The target is a DUF4157 domain-containing protein from Candidatus Curtissbacteria, and the sequence here may cover just one domain.

Target sequence: MTTQGKEIFVPSEEFMTSFTEQAITWVRQQRNQLRPNSKGLTQKEKRVFSRFFDQDLLDSARFAHVPVIKNPDFYKGFNSIPLLDLEQVVAFTFIDTVAEIRNSAIGTKFHELVHVEQFRQLGVERTVALYLKQWVNGDYDYWNIELEEDASGLVAWYHSNPQESFSVSEEVAKRLETYKLL

The site is a mostly helical surface bordered by loops, and the binder is a 73-residue minibinder that lays two helices against it.

Starting binder: NEAEELLERINDLKQKRAGLYEEIKRVEKSPDADEEELEELYKILDELEEELEEAITRYVIARKKEKEEKRRQ

A model of the two together, with the target as the first chain:
Amino acid sequence: MTTQGKEIFVPSEEFMTSFTEQAITWVRQQRNQLRPNSKGLTQKEKRVFSRFFDQDLLDSARFAHVPVIKNPDFYKGFNSIPLLDLEQVVAFTFIDTVAEIRNSAIGTKFHELVHVEQFRQLGVERTVALYLKQWVNGDYDYWNIELEEDASGLVAWYHSNPQESFSVSEEVAKRLETYKLL
Amino acid sequence: NEAEELLERINDLKQKRAGLYEEIKRVEKSPDADEEELEELYKILDELEEELEEAITRYVIARKKEKEEKRRQ
């Protein structure tokens, strides 16, 4: 179905179900593989982030260094749609564990911690399903993925008002209530 | 318009970042790796990341304003 006179491939429900199931499996696998050699946030980072995130999130979130964030092997079965190239990404969240290619700047860590909060509120299955639905419905444009826009928006709030405090959990909850899941 | 210009800048900065990572890899692989050159490359990378964060912040704000204006019209 075209929306602006451009041809946009609209995958079948069966395609999306299979894609989502394989993405969920992959996310769990990556989280479990990365977690044993990950590190927690520093005390300095936790002091900054404590104005925005719950302490239990900050104590449980972990960051793992990887030389590159590899694209999933399952992409081979789903290349009839555009796929996000994770090898161009500097950080990526797997549930409660963030892969990063270097020690990321505070704004990048903030962005990924918003994703940790999204996973905490929805669980892995609903978060992945919503993300992929938004990818497809957003015309395969990263900036149209509402979950990514939410994270970027909260980072923008932090950067614009660095002395303020706000509850990421409350802001995430408000935004998630507006989204239609499946 | 402002959002479109900021998106172009974001894309340019990301491309520069990718190129900088490739240059850092090249220098690190050299048997005569120059520690001073590597430190300078990482400094440039840090400055680029700051520019990228600023551009993204401005883009997100500008895009939100455009969406709100379109909804009200």

On the target's helices, Trp143 is surrounded by binder Leu7, Ile56, Tyr59 and Arg63, while the stretch from Glu149 to His159 meets the binder's second helix. In the target's loops, Val90, Ile101 and Arg102 meet binder Arg17, Tyr21, Leu45 and Asp46. All structures and binding effects here are computed predictions, not laboratory measurements. Each design is made from the best so far, the incumbent, and compared with it.

The first design, Y21W with V60K, scores far below the starting binder. Tyr21 had rested against target Ile101 and Arg102, and Val60 against Ser152 and Ala156, but the variant cannot be placed reliably. A larger ring or a long, charged lysine may fit these contacts poorly.

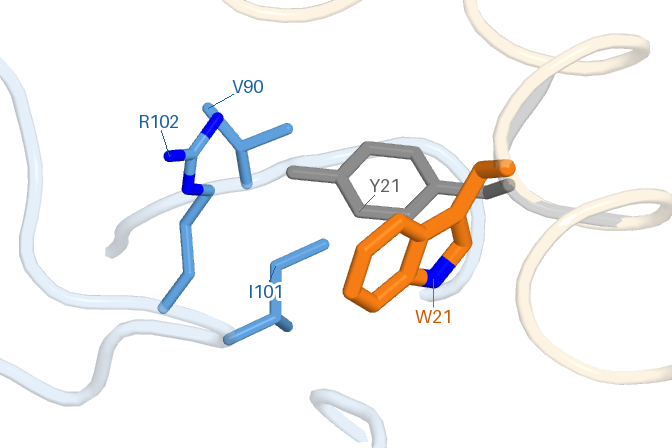
Y21W overlaid on the earlier pose, with the old side chain gray, the new one orange, and target Val90, Ile101 and Arg102 blue. Only one of the repeated predictions is pictured each time, with dashes for its possible hydrogen bonds; only those that persist from model to model count as bonds in the text.

I10M with K67P is predicted to bind much worse. In the incumbent, Ile10 grazes target Trp143 and Lys67 forms a salt bridge with Glu149; the variant has no dependable pose. Proline cannot supply that charge and may also distort the second helix.

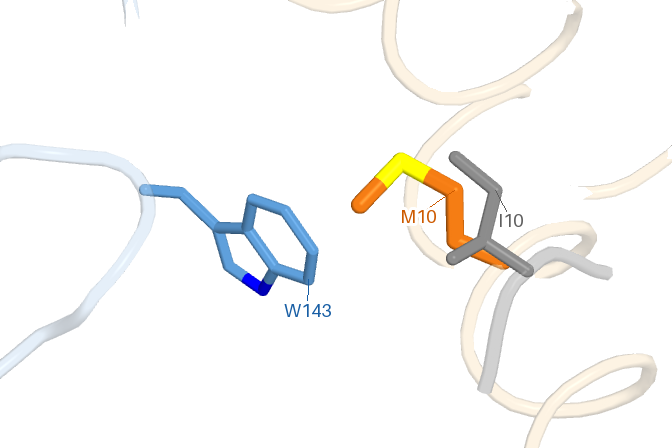
I10M beside target Trp143.

With Y21F and D46L, predicted affinity is far lower. Phe21 retains target Ile101 and Arg102 and adds Val90, while binder Glu53 gains contact with target Gly107. Leu46, however, gives up the aspartate's salt bridge to Arg102 and finds no lasting partner. That loss is a plausible cause, although the missing tyrosine hydroxyl could also matter.

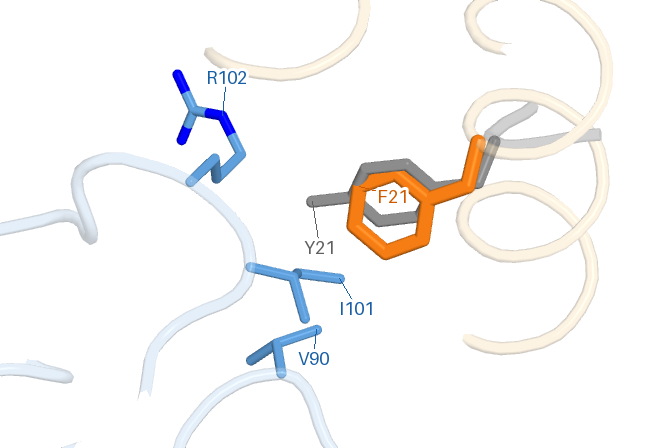
Y21F among target Val90, Ile101 and Arg102.

The pair R17K and L45M is greatly inferior by the score. Arg17 had packed against target Val90 and Leu45 against Arg102, and their replacements only brush those partners. Looser packing on the loops may be responsible, despite a new contact between binder Glu53 and target Gly107.

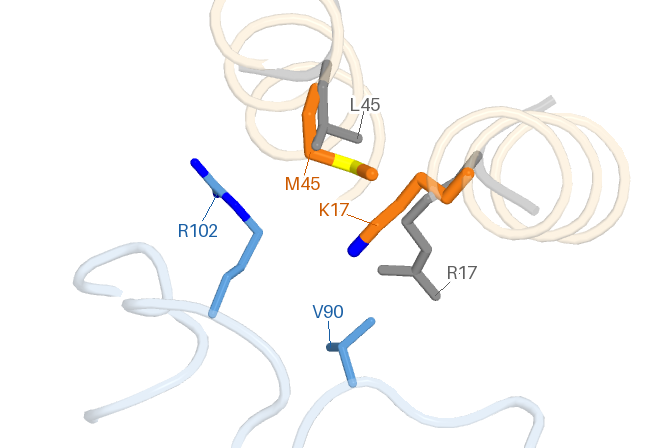
R17K and L45M with target Val90 and Arg102.

E53S with T57Y, a turn apart on the second helix, scores far below the incumbent. Ser53 still hydrogen-bonds to target His159 and Tyr57 still lies on Ala156, but the binder shifts and its Val60 leaves Ala156. The bulky tyrosine may be displacing the helix.

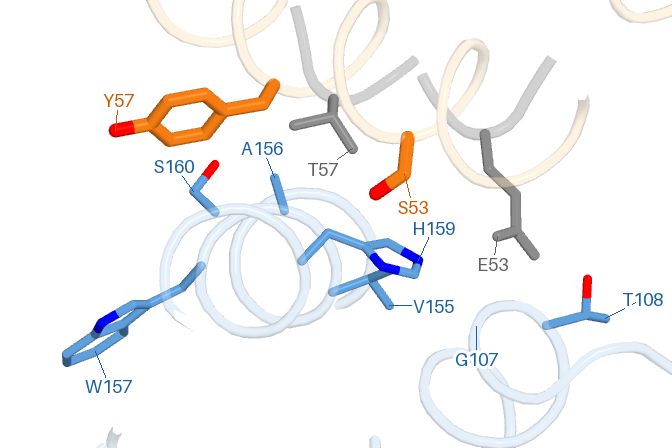
E53S and T57Y near target Gly107, Ala156, His159 and Ser160.

Combining K14V and R63W gives much lower predicted affinity. Lys14 only skims target Trp143, whereas Arg63 packs against it and hydrogen-bonds to both its backbone and Asn144. No trustworthy pose emerges for the variant, perhaps because tryptophan cannot reproduce that polar network.

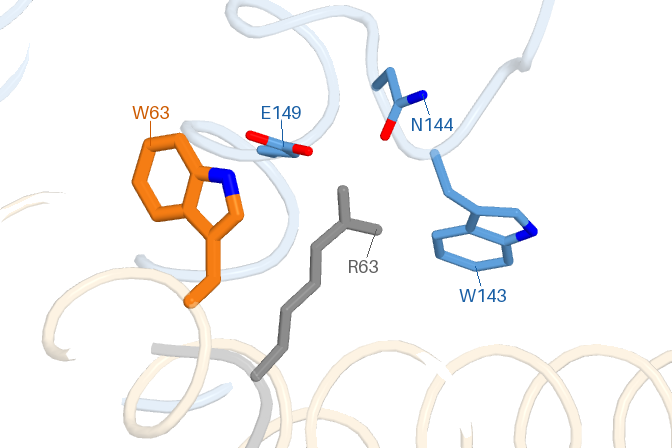
R63W with target Trp143, Asn144 and Glu149.

E53A with T57Q is predicted to bind far worse. Ala53 loses the hydrogen bond to target His159 and hardly reaches it. Gln57 stays on target Ala156 and adds a hydrogen bond to Ser160, while binder Val60 loses Ala156. An added hydrogen bond evidently does not guarantee a better score.

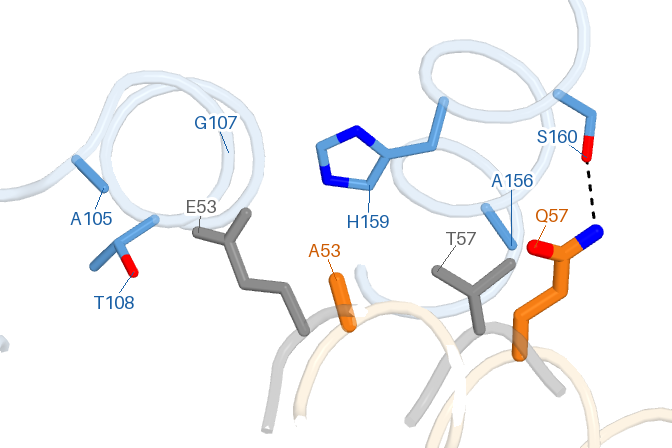
T57Q and E53A near target Gly107, Ala156, His159 and Ser160.

E53D with Y59F scores about level with the incumbent and is not kept. Phe59 packs against target Trp143 as tyrosine did, suggesting that the ring matters more than the hydroxyl. Asp53 trades the hydrogen bond to target His159 for faint contact with it and Gly107, so that bond appears dispensable.

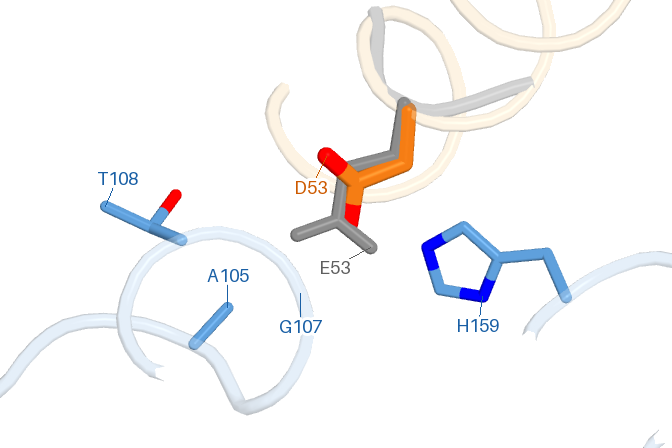
E53D with target Ala105, Gly107, Thr108 and His159.

L7M with I56R is far inferior by the score. Leu7 and Ile56, one from each helix, both press on target Trp143, and the variant finds no convincing placement. Putting a charged arginine into this hydrophobic cluster is a likely cost.

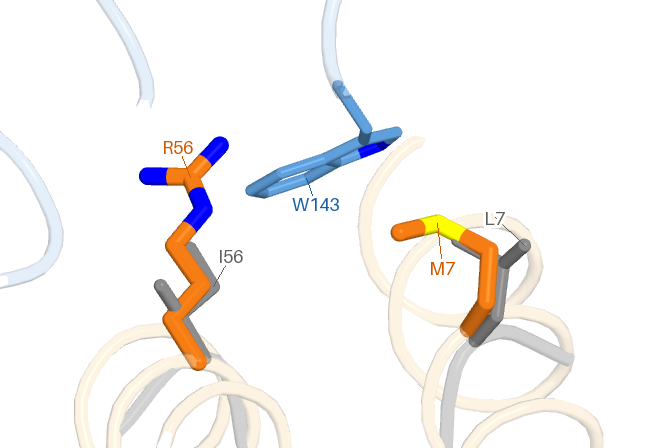
I56R and L7M overlaid on the earlier pose beside target Trp143.

For V60G with I61H, predicted affinity is much lower. Val60 had covered target Ser152 and Ala156, with Ile61 just reaching Ser160; the new pose is too uncertain to read. Glycine removes a packing side chain and tends to destabilize helices, either of which could contribute.

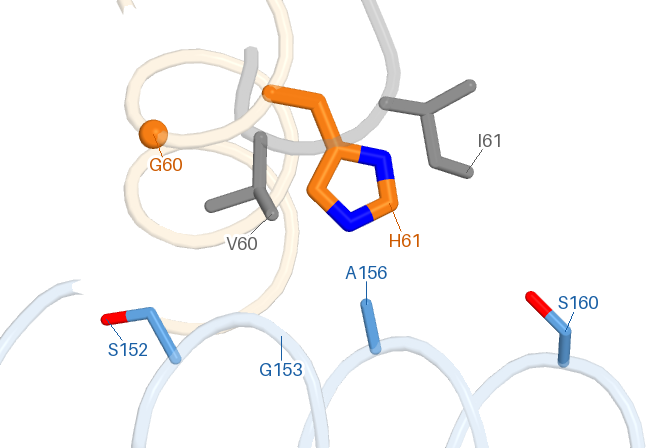
V60G and I61H opposite target Ser152, Gly153, Ala156 and Ser160.

E53N with I61T scores far below the incumbent. Asn53 lies against target His159 without the former hydrogen bond, and Thr61 loses a marginal contact with Ser160. These small changes hardly explain the drop, though both new residues are poorer helix formers than the old.

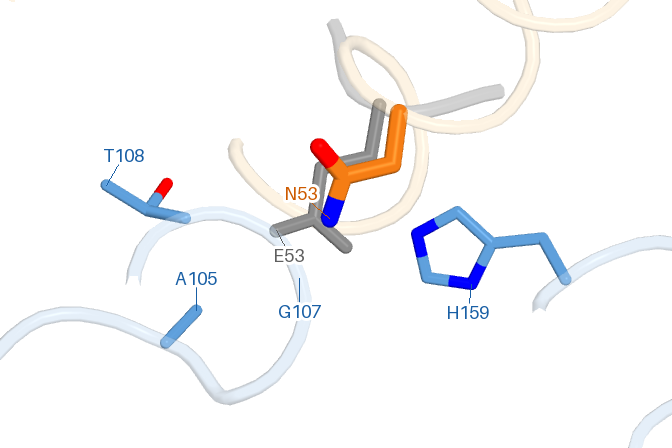
E53N near target Ala105, Gly107, Thr108 and His159.

The design carrying I61A and R63H is predicted to bind much worse. His63 preserves the arginine's packing and hydrogen bonds at target Trp143 and Asn144, while Ala61 withdraws from Ser160 and binder Val60 from Ala156. The contacts leave the size of the loss unexplained; arginine's charge or reach may matter.

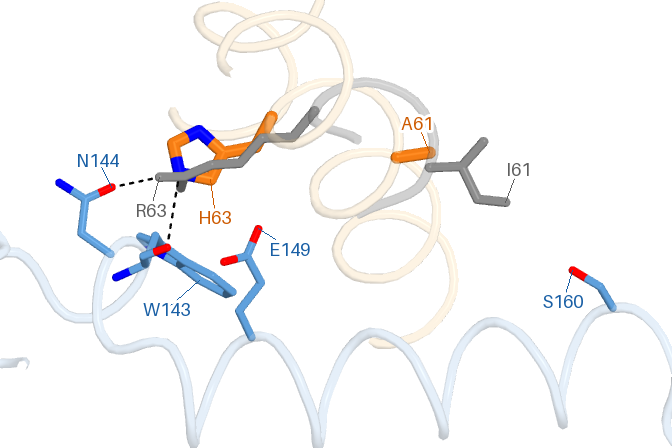
R63H and I61A with target Trp143, Asn144, Glu149 and Ser160.

K14A with R26E is inferior by the score. Ala14 loses the lysine's light touch on target Trp143, and position 26 has no stable target contact before or after. The contacts say little here, but the binder's more negative charge is a possible factor.

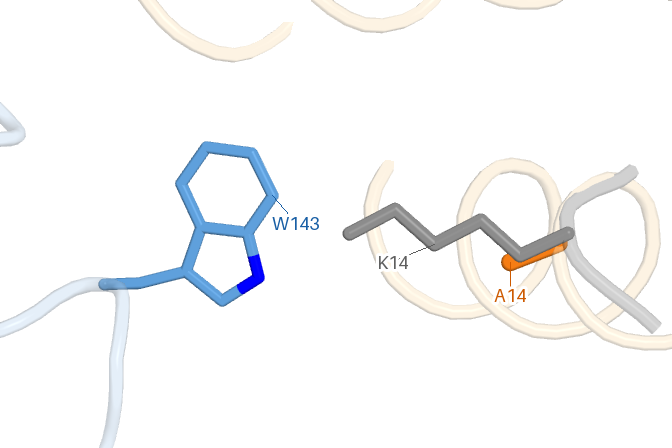
K14A beside target Trp143.

With E53R and R63N, predicted affinity is far lower. The incumbent uses these positions to hydrogen-bond to target His159, Trp143 and Asn144, and the variant has no reliable pose. Asparagine may be too short to replace Arg63, and the charge reversal at 53 may add to the cost.

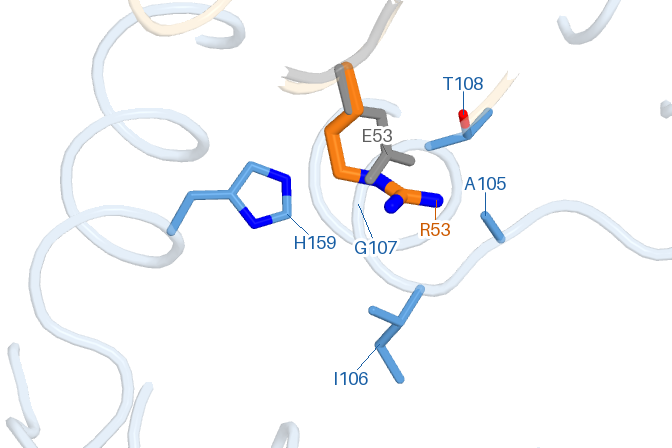
E53R overlaid on the earlier pose near target Gly107, Thr108 and His159.

K25R with T57D scores above the starting binder and becomes the incumbent. Asp57 keeps the threonine's contact with target Ala156 and adds both packing and a hydrogen bond at His159, against which binder Glu53 now packs too. Position 25 has no stable target contact in either form, so the short, polar aspartate is the likelier contributor, though it is not tested alone. Binder Val60 again loses Ala156, so that loss by itself probably does not explain the earlier drops.

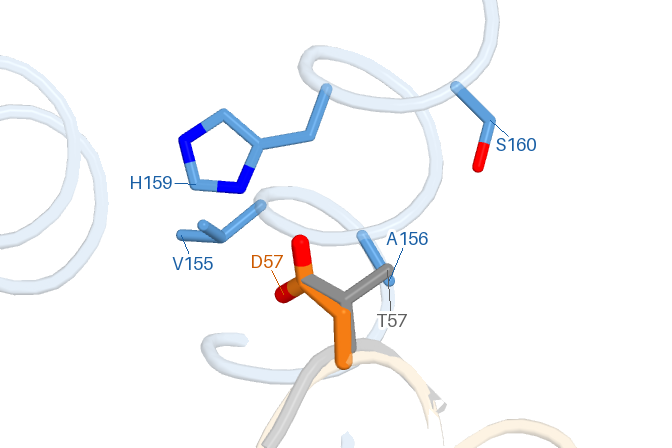
T57D with target Val155, Ala156, His159 and Ser160.

Adding R17Q and E53Q to this incumbent gives higher predicted affinity, and both mutations are kept. Gln17 only brushes target Val90, where arginine had packed, and Gln53 remains against His159. The new contacts appear elsewhere, as target Arg102 gains a hydrogen bond from binder Tyr21 and a salt bridge from Glu49. Removing a positive charge near the loops, or a negative one beside binder Asp57, may ease repulsion.

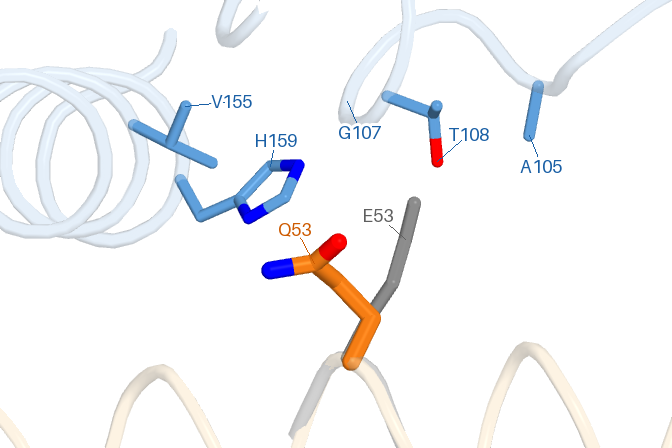
E53Q with target Gly107, Thr108, Val155 and His159.

The best design overall therefore carries R17Q, K25R, E53Q and T57D. It is predicted to bind better than the start, with a confidently modelled interface.

Final binder: NEAEELLERINDLKQKQAGLYEEIRRVEKSPDADEEELEELYKILDELEEELQEAIDRYVIARKKEKEEKRRQ

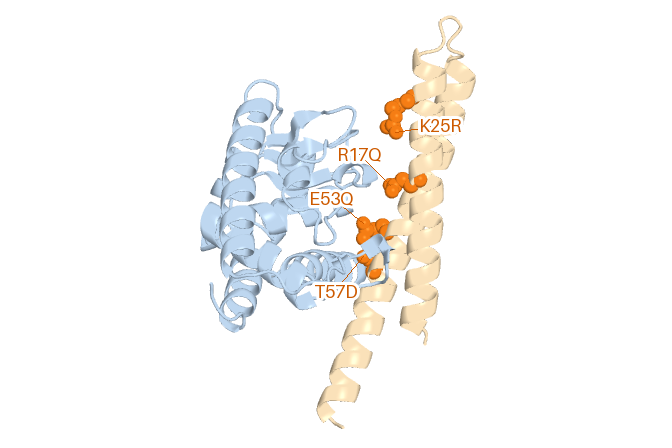
The whole final complex, with the target pale blue, the binder pale orange and the side chains that differ from the start as orange spheres.

The predictions favor a binder that engages three parts of this target, although paired mutations make each single-position preference an inference. Around target Trp143, they favor hydrophobic Leu7, Ile10 and Ile56, an aromatic ring at 59, and Arg63, which also hydrogen-bonds to Asn144. Along the neighboring target helix, they favor binder Lys67 opposite Glu149, compact Val60 on Ser152, and a short hydrogen-bonding aspartate at 57 with glutamine at 53 against His159. At the loops, they favor enclosing target Arg102 with Tyr21, Leu45 and the acidic Asp46 and Glu49.

The changes to avoid, by the same predictions, are positive charges at the binder's packing positions 56 and 60, large side chains at 57, glycine or proline in the second helix, and replacement of Asp46 or Arg63.